# Fitting an antibody to a helical Spo0E family protein

How does a binder cover oily side chains when charged ones lie right beside them? Burying leucine and isoleucine is usually favorable, but taking water away from a charge is costly unless a partner replaces it. That is the problem posed by the helical surface of this target, an aspartyl-phosphate phosphatase Spo0E family protein from Paenibacillus.

The target sequence: MENLNAPKDIHNLNAPEDIHNQIQALLVDLEELRSQMEKLGSELGMLSEEVLEVSQRLDVKINEYILLTKQLKDIKNRLPK

The starting binder, an antibody Fv: VH: EVKLLESGPGLVQPSQTLSLTCTVSGFSLTSYGVSWVRQPPGKGLEWIAAIDYGGNTEYNSALKSRLSINRDTSKSQVFLKMNSLQTEDTAIYFCTREFIPGMLEYWGPGTMVTVSS VL: DIQMTQSPPSLSASLGDKVTITCQASQDIVGFLAWYQQKPGKAPRQLIRYTGLLLLGTPSRFSGSGSGRDFSFSISNVASEDIASYYCLQEDDLLTFGAGTKLEIK

The two are predicted to dock like this:
């Protein structure tokens, strides 16, 4: 079991109620997964099982980002101007 | 290695149609989108059009009536067409790889288009 | 469409200064704003996205802040390699660049 008192993920210490922090965390995750996919592709080939697995995880994160940004735009559009 | 390269006519006359090609390598157009950005000499950047990895298109609203963006994924090419050219369309035209909207990472060297009588 | 008002259009700084560039959107863009650097004769490079998130390779002396309609970009400890034009880009609805800020070292 990981040490619960260690800052194993400083984004969780600032994570939050604040939707801006959620967007930033998703963008960090997207960049990490994309960087991983590109590294594996250069090492093992773009058709490898390892690249496919990371690509599927990347697609999931892209969908999460799209949904979160859509929710933000829906909330923004309901507020008085 | 990710590369993008623009090609086009260089010099065109007013009222003619501009046709530009962005040829890409090191990635698939089914995995990433492409945006076009132009820059008049000595001036700022202007986004003009995009086509995403799914083939969906978006256009700068002020230019939309004159623009068409298409692609051929099997040839790794993206095409930009702009009708009714005017001298203010003189600019360097860049194509750039787009991961998510606004994330413009890899850029071509740009191609100069001069619109002059 | 969303208009972006970037200021100043140019600025001159001494080495080691802190400089600040601002962008104002014509409507609330939440935090969907990026900052690009373009050195003379080169293609632009993204430095910051989503207001203040530094991309890999962006020196920590660069920073961004703001929300809603009002955004700032700062360079602390300006260096000679920072001679460039800087552009904000709104990413909320289509894409709109600010007019740019040319930074020179005096």
């Amino acid at each position: 079991m990981e040490n619960l008192n260690a800052p194993k993920d400083i984004h969780n210490l600032n994570a939050p109620e604040d939707i801006h922090n959620q967007i930033q965390a998703l963008l960090v995750d997207l960049e990490e997964l994309r960087s991983q996919m590109e590294k594996l592709g250069s090492e093992l080939g773009m058709l490898s099982e390892e690249v496919l697995e990371v690509s599927q995880r990347l697609d999931v994160k892209i969908n999460e980002y799209i949904l979160l940004t859509k929710q933000l735009k829906d909330i923004k559009n309901r507020l008085p101007k | 290695e990710v590369k993008l390269l623009e090609s086009g006519p260089g010099l065109v006359q007013p009222s003619q149609t501009l046709s530009l090609t962005c040829t890409v390598s090191g990635f698939s157009l089914t995995s990433y989108g492409v945006s076009w950005v132009r820059q008049p000499p000595g001036k700022g950047l202007e986004w003009i059009a995009a086509i995403d990895y799914g083939g969906n298109t978006e256009y700068n609203s002020a230019l939309k009536s004159r623009l068409s963006i298409n692609r051929d994924t099997s040839k790794s090419q993206v095409f930009l067409k702009m009708n009714s050219l005017q001298t203010e369309d003189t600019a360097i035209y860049f194509c750039t790889r787009e991961f998510i909207p606004g994330m413009l990472e890899y850029w071509g060297p740009g191609t100069m288009v001069t619109v002059s009588s | 469409d969303i208009q972006m008002t970037q200021s100043p259009p140019s600025l001159s700084a001494s080495l080691g200064d802190k400089v600040t560039i601002t962008c104002q959107a014509s409507q609330d863009i939440v935090g969907f704003l990026a900052w690009y650097q373009q050195k003379p004769g080169k293609a632009p490079r993204q430095l910051i996205r989503y207001t203040g998130l530094l991309l890999l390779g962006t020196p920590s002396r660069f920073s961004g802040s703001g929300s809603g309609r009002d955004f700032s970009f700062s360079i602390s400890n300006v260096a000679s390699e920072d001679i460039a034009s800087y552009y904000c880009l709104q990413e909320d609805d289509l894409l709109t660049f600010g007019a740019g800020t040319k930074l020179e070292i005096k």

All structures here are computed, so read every effect on binding as a prediction rather than a measurement. Binder residues carry the label VH or VL, and unlabeled residues belong to the target. Numbering is sequential along each chain, not by an antibody scheme.

## VL Asp92Glu

In CDR-L3, VL Asp92 makes a backbone hydrogen bond to the target's Lys73 and a salt bridge with Lys76. With glutamate here, would the complex be more or less stable?

About equally stable, the prediction says. Glutamate keeps both interactions and also rests against Lys73, so either acid seems able to reach. The edit is not kept.

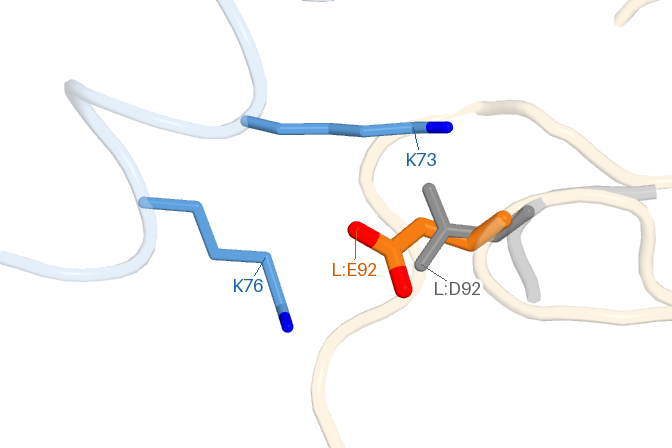
VL Asp92Glu beside Lys73 and Lys76, with the old side chain gray, the new one orange and target residues blue. Each close-up shows one of several predicted models, with close polar atoms joined by dashes; the description keeps to bonds found in a majority of the models.

## VL Leu53Glu

VL Leu53, in CDR-L2, lies against Leu27 and Val28. Does an acid here tend to improve or spoil binding?

It seems to do neither in the model, and leucine stays. Glutamate trades those nonpolar contacts for a hydrogen bond to Gln24, perhaps an even exchange. Elsewhere, VH Tyr53 replaces VH Phe99 against Ile62.

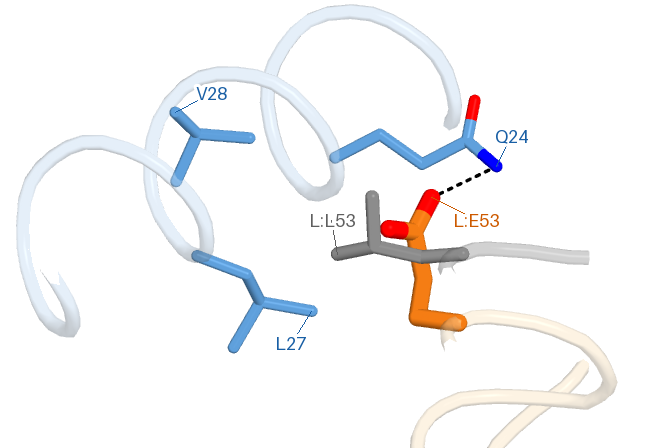
VL Leu53Glu with the target's Gln24, Leu27 and Val28.

## VL Tyr50Asn

VL Tyr50, in CDR-L2, hydrogen bonds to His20 and spreads across His20, Ile23, Gln24 and Leu27. Does an asparagine variant outperform the best design so far?

No, it is predicted to underperform and is dropped. Asparagine cannot be placed reliably, but it is probably too small to cover the same stretch of helix.

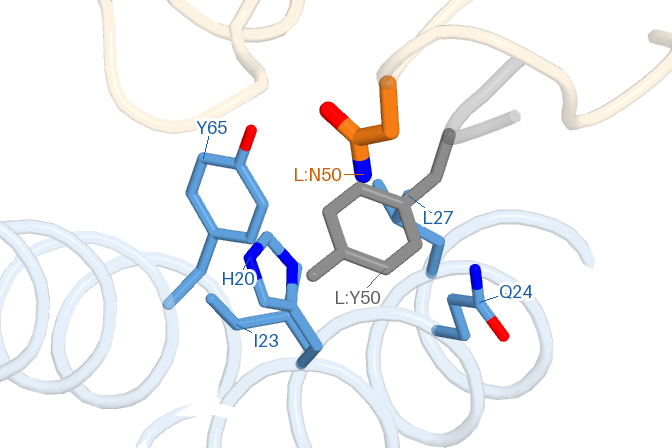
VL Tyr50Asn with the target's His20, Ile23, Gln24 and Leu27.

## VH Ile100Val and VL Asp92Ser

VH Ile100, in CDR-H3, touches Tyr65, while VL Asp92 engages Lys73 and Lys76. Would shrinking them to valine and serine make the complex more or less stable?

Predicted stability is about equal, and neither edit is kept. Valine touches Ile62 and Tyr65, serine finds no lasting partner, and VL Leu53 leaves Val28. New contacts may compensate: VH Tyr53 hydrogen bonds to Asn63, VL Phe32 meets Tyr65, and VL Asp93 meets Lys73.

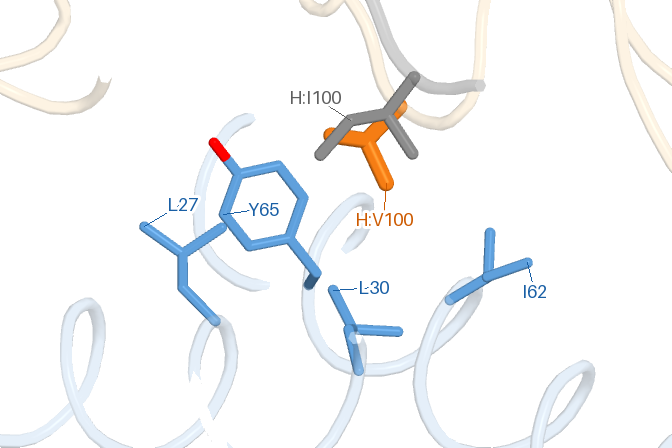
VH Ile100Val with the target's Leu27, Leu30, Ile62 and Tyr65.

## VH Phe99Asp and VL Gly52Asp

VH Phe99, in CDR-H3, nestles among Leu30, Arg34, Leu58 and Ile62. VL Gly52, in CDR-L2, only grazes Gln24. Does aspartate at both positions improve or spoil binding?

It is expected to do neither, and the pair is set aside. VH Asp99 forms a salt bridge with Arg34, VL Asp52 hydrogen bonds to Gln24, and VL Leu56 gains a backbone hydrogen bond to Glu31. These polar gains may offset the lost ring.

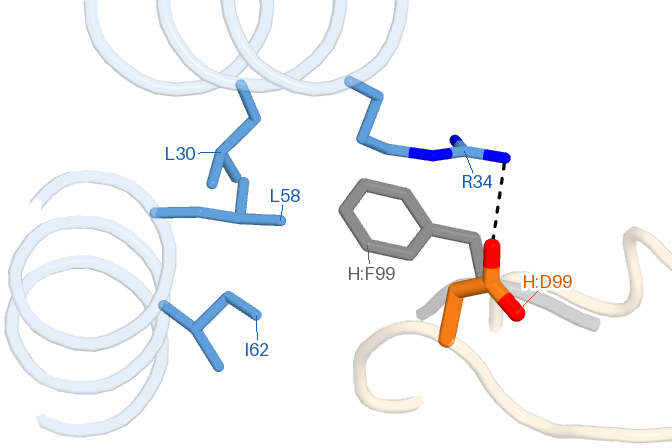
VH Phe99Asp with the target's Leu30, Arg34, Leu58 and Ile62.

## VL Tyr50Ile

This round swaps the ring of VL Tyr50, which spans the helix from His20 to Leu27, for a branched hydrocarbon. Does isoleucine outperform tyrosine?

No, its computed binding is worse, so tyrosine stays. The model gives isoleucine no dependable position. Being nonpolar is apparently not enough here.

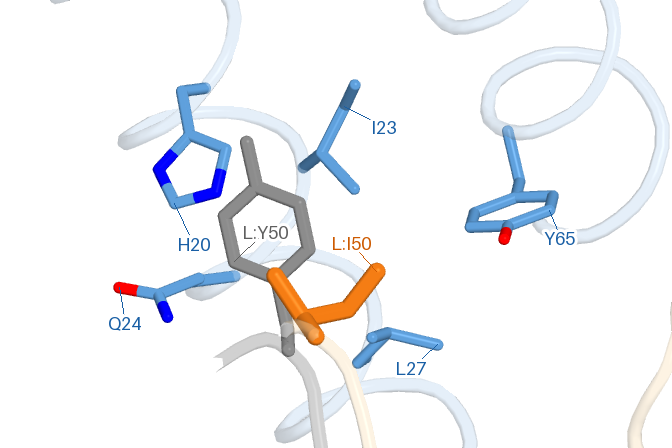
VL Tyr50Ile with the target's His20, Ile23, Gln24 and Leu27.

## VL Gly31Leu and VL Tyr50Ile

VL Gly31, in CDR-L1, scarcely reaches His20, the hydrogen bond partner of VL Tyr50. If they became leucine and isoleucine respectively, would the complex be more or less stable?

Less stable, by prediction, and both edits are dropped. Neither side chain settles clearly. The isoleucine edit also fares worse alone, so leucine need not be to blame.

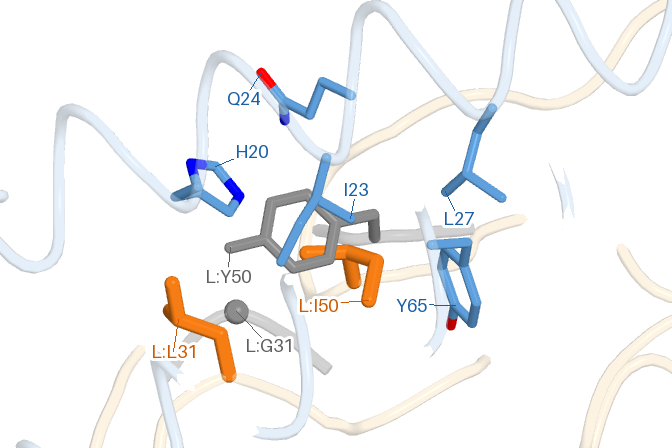
VL Gly31Leu and VL Tyr50Ile with the target's His20, Ile23, Gln24 and Leu27.

## VL Gly31Asn and VL Tyr50Ser

The same positions near His20 now receive small polar side chains, asparagine and serine. Does that tend to improve or spoil binding?

It tends to spoil predicted binding, and the starting design stands. Both placements are uncertain, so contacts offer no explanation, though the missing tyrosine is again the likely cause.

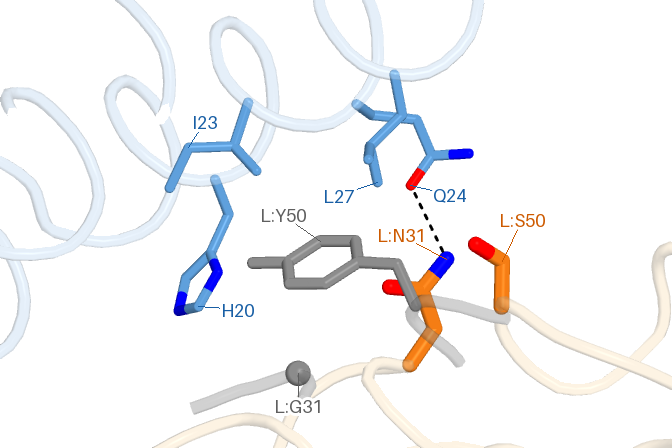
VL Gly31Asn and VL Tyr50Ser with the target's His20, Ile23, Gln24 and Leu27.

## VL Phe32Trp

VL Phe32, in CDR-L1, leans on Thr69 and Leu72. Does the larger tryptophan outperform it?

No, it underperforms in the model and is discarded. Tryptophan keeps Thr69 and reaches Ile23 and Tyr65 but leaves Leu72, while VH Phe99 loses Leu58. Its bulk may shift the fit of the wider interface.

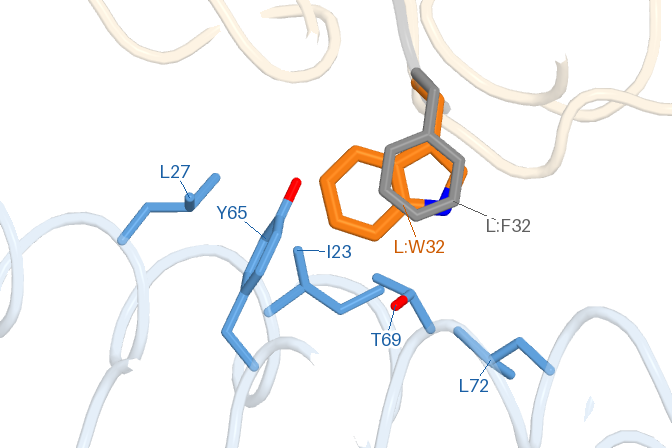
VL Phe32Trp with the target's Ile23, Tyr65, Thr69 and Leu72.

## VL Gly31Arg

VL Gly31 has no side chain and only brushes His20. If arginine went in, would the complex be more or less stable?

It is predicted to be more stable, making this the best design so far. Arginine lies against His20, and VL Leu56 gains a backbone hydrogen bond to Glu31. The long side chain probably covers surface that glycine leaves open.

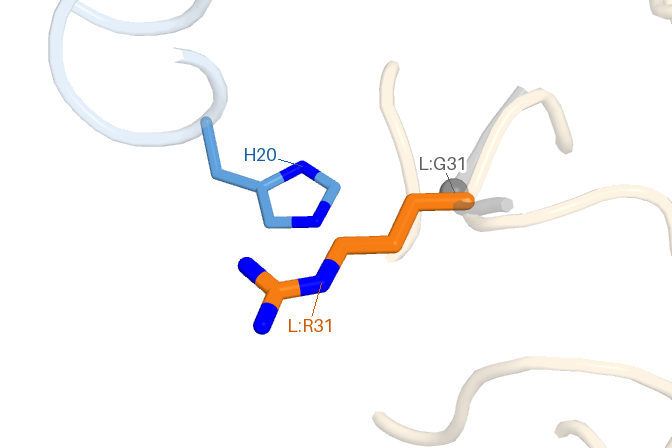
VL Gly31Arg with the target's His20.

## VL Val30Ser

In the updated design, VL Val30 of CDR-L1 touches Lys76. Does serine improve or spoil binding?

The prediction suggests neither, so valine remains. Serine just skims His20 and Lys76, and VL Phe32 loses Lys73. These contacts appear to contribute little.

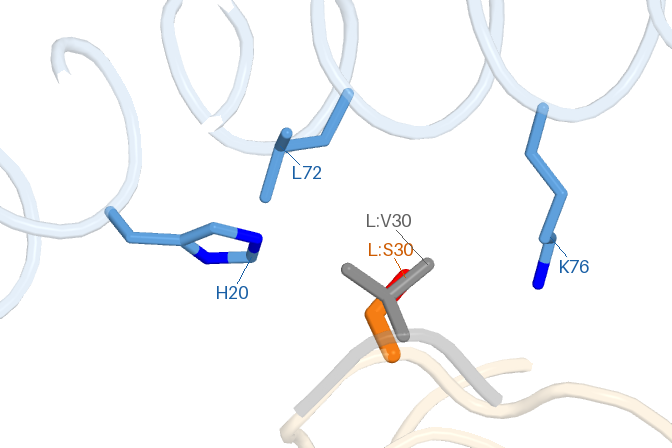
VL Val30Ser with the target's His20, Leu72 and Lys76.

## VL Phe32Ile

VL Phe32 now contacts Thr69, Leu72 and Lys73. Does an isoleucine variant outperform the best design so far?

No, they are expected to perform alike, and phenylalanine stays. Isoleucine holds only Thr69, while VL Val30 picks up Lys73. An aromatic ring seems optional here.

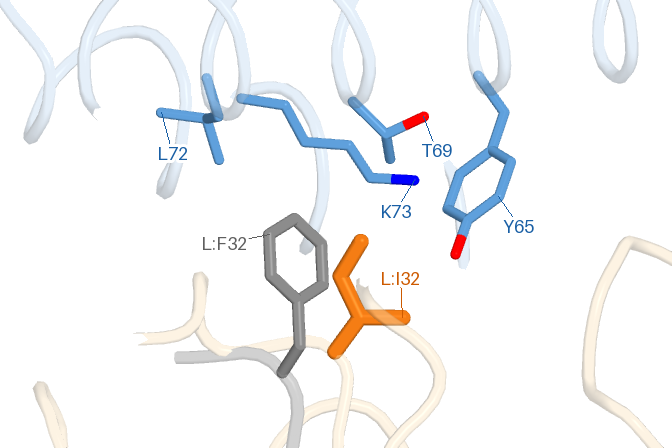
VL Phe32Ile with the target's Tyr65, Thr69, Leu72 and Lys73.

## VH Ile100Val

VH Ile100 sits against Tyr65. With valine as this round's only edit, would the complex be more or less stable?

About equally stable in the model, so the edit is left out. Valine touches Ile62 and Tyr65, apparently doing much the same job. Elsewhere, VL Arg49 gains a hydrogen bond to Tyr65 and VL Glu91 a backbone one to Lys73, while VH Arg97 loses its salt bridge with Glu38.

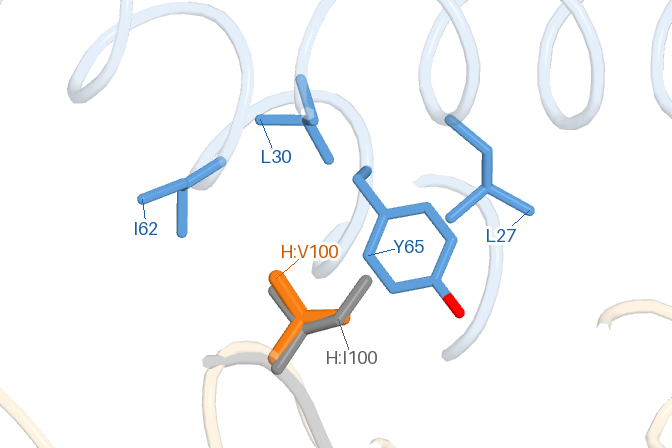
VH Ile100Val with the target's Leu27, Leu30, Ile62 and Tyr65.

## VL Asp28Gln and VL Phe32Tyr

VL Asp28, in CDR-L1, touches Lys76 and makes a backbone hydrogen bond to it. VL Phe32 covers Thr69, Leu72 and Lys73. Do glutamine and tyrosine improve or spoil binding?

Together they spoil predicted binding and are dropped. Glutamine preserves the Lys76 contacts, while tyrosine adds a hydrogen bond to Thr69 but leaves Lys73. VH Glu105 also comes near the like-charged Glu38. That repulsion, the lost charge near Lys76 or the added bulk could each be responsible.

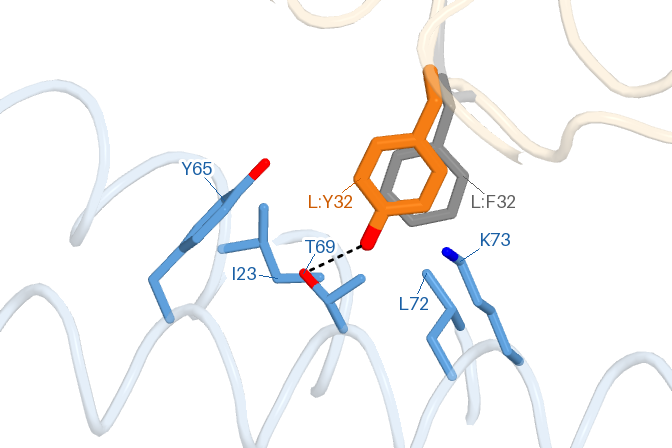
VL Phe32Tyr with the target's Thr69, Leu72 and Lys73.

## VL Arg49Tyr and VL Tyr50Asn

The framework residue VL Arg49 touches Leu27, next to where VL Tyr50 covers the helix. These edits effectively move the tyrosine back one position. Does that outperform the best design so far?

No, predicted binding is far worse, and the pair is rejected. VL Tyr49 touches Leu27, and VL Asn50 touches Leu27 and hydrogen bonds to Gln24, but neither reaches His20 or Ile23. VL Leu53 loses Val28, and VH Glu105 nears the like-charged Glu31. A neighboring ring seemingly cannot stand in for the original.

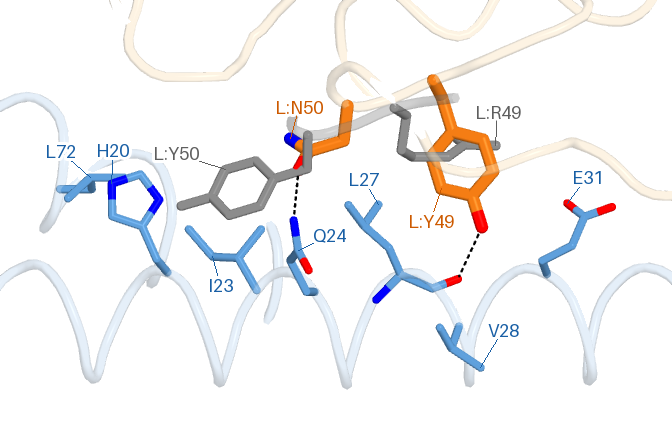
VL Arg49Tyr and VL Tyr50Asn with the target's His20, Ile23, Gln24, Leu27 and Glu31.

## VH Tyr53Arg and VH Glu105Asp

VH Tyr53, in CDR-H2, has no consistent partner. VH Glu105, in CDR-H3, lies against Arg34 in a salt bridge. With arginine and aspartate respectively, would the complex be more or less stable?

More stable, by prediction, and both edits carry forward. VH Arg53 forms a salt bridge with Asp59, touches Ile62 and hydrogen bonds to Asn63. VH Asp105 keeps the Arg34 bridge, though near the like-charged Glu38. VH Pro101 gains Tyr65 and Ile66, and VH Glu1 gains Met46. Meanwhile VH Arg97 loses its Glu38 bridge, and VL Tyr50 no longer presses against His20. The new arginine's partners offer a plausible reason, but neither edit is tested alone.

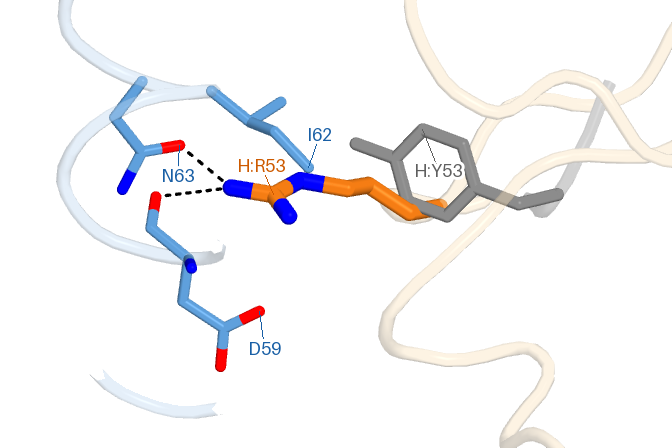
VH Tyr53Arg with the target's Asp59, Ile62 and Asn63.

## VH Ile100Val alongside VH Arg53 and VH Asp105

VH Ile100 now reaches Leu30, Ile62 and Tyr65. In this setting, does valine improve or spoil binding?

It seems to do neither in the model, and isoleucine stays. Valine keeps Ile62 and Tyr65, which apparently suffices, although it loses Leu30 and VH Glu1 leaves Met46.

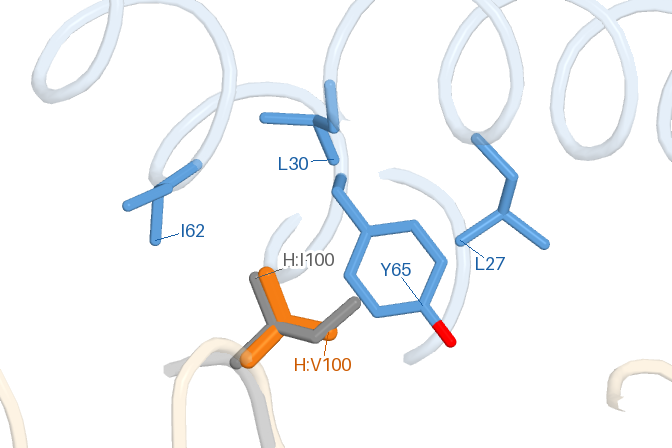
VH Ile100Val with the target's Leu27, Leu30, Ile62 and Tyr65.

## VL Glu91Asp

VL Glu91, in CDR-L3, makes only glancing contact with Lys73. Does the shorter aspartate outperform it?

Yes, it is predicted to bind better, and the edit is kept. VL Asp91 makes a backbone hydrogen bond to Lys73. With charge unchanged, the shorter side chain may seat the loop better. The same bond appears with glutamate in an earlier round without a net gain, so it may not be the whole explanation.

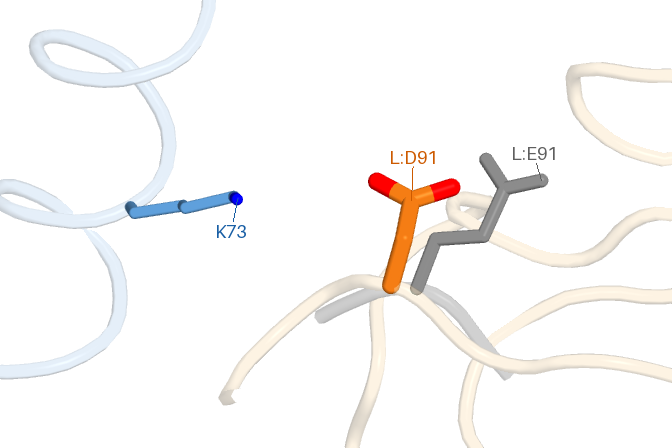
VL Glu91Asp with the target's Lys73.

## The resulting design

The best design overall combines VL Gly31Arg, VL Glu91Asp, VH Tyr53Arg and VH Glu105Asp. It is predicted to bind far better than the start, and its interface is modeled with confidence.

Its sequence: VH: EVKLLESGPGLVQPSQTLSLTCTVSGFSLTSYGVSWVRQPPGKGLEWIAAIDRGGNTEYNSALKSRLSINRDTSKSQVFLKMNSLQTEDTAIYFCTREFIPGMLDYWGPGTMVTVSS VL: DIQMTQSPPSLSASLGDKVTITCQASQDIVRFLAWYQQKPGKAPRQLIRYTGLLLLGTPSRFSGSGSGRDFSFSISNVASEDIASYYCLQDDDLLTFGAGTKLEIK

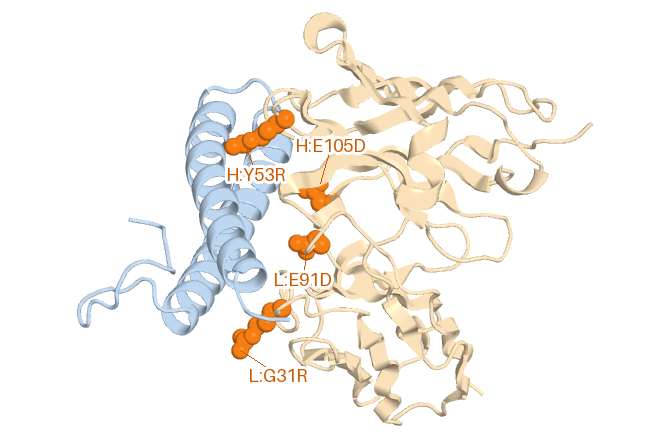
The whole final complex, with the target pale blue, the binder pale orange and side chains that differ from the start as orange spheres.

## What this target wants from a binder

The predictions favor nonpolar coverage of the helices, bordered by well-placed charges. Their clearest preference is tyrosine at VL 50, covering Ile23, Gln24 and Leu27 and hydrogen bonding to His20. Every variant lacking it fares worse. Nearby, they favor a long arginine at VL 31 against His20.

Near Lys73 and Lys76, they favor aspartate over glutamate at VL 91, while either acid serves at VL 92. Arginine at VH 53, facing Asp59 and Asn63, and aspartate at VH 105, facing Arg34, are favored as a pair.

VH Phe99, VH Ile100 and VH Pro101 cover the patch formed by Leu30, Leu58, Ile62, Tyr65 and Ile66, with some latitude. Valine serves at VH 100, and aspartate at VH 99 breaks even when paired with VL Gly52Asp. Against Thr69, VL 32 accepts phenylalanine or isoleucine.

The predictions argue against replacing or moving VL Tyr50, enlarging VL Phe32 to tryptophan, and combining VL Phe32Tyr with VL Asp28Gln.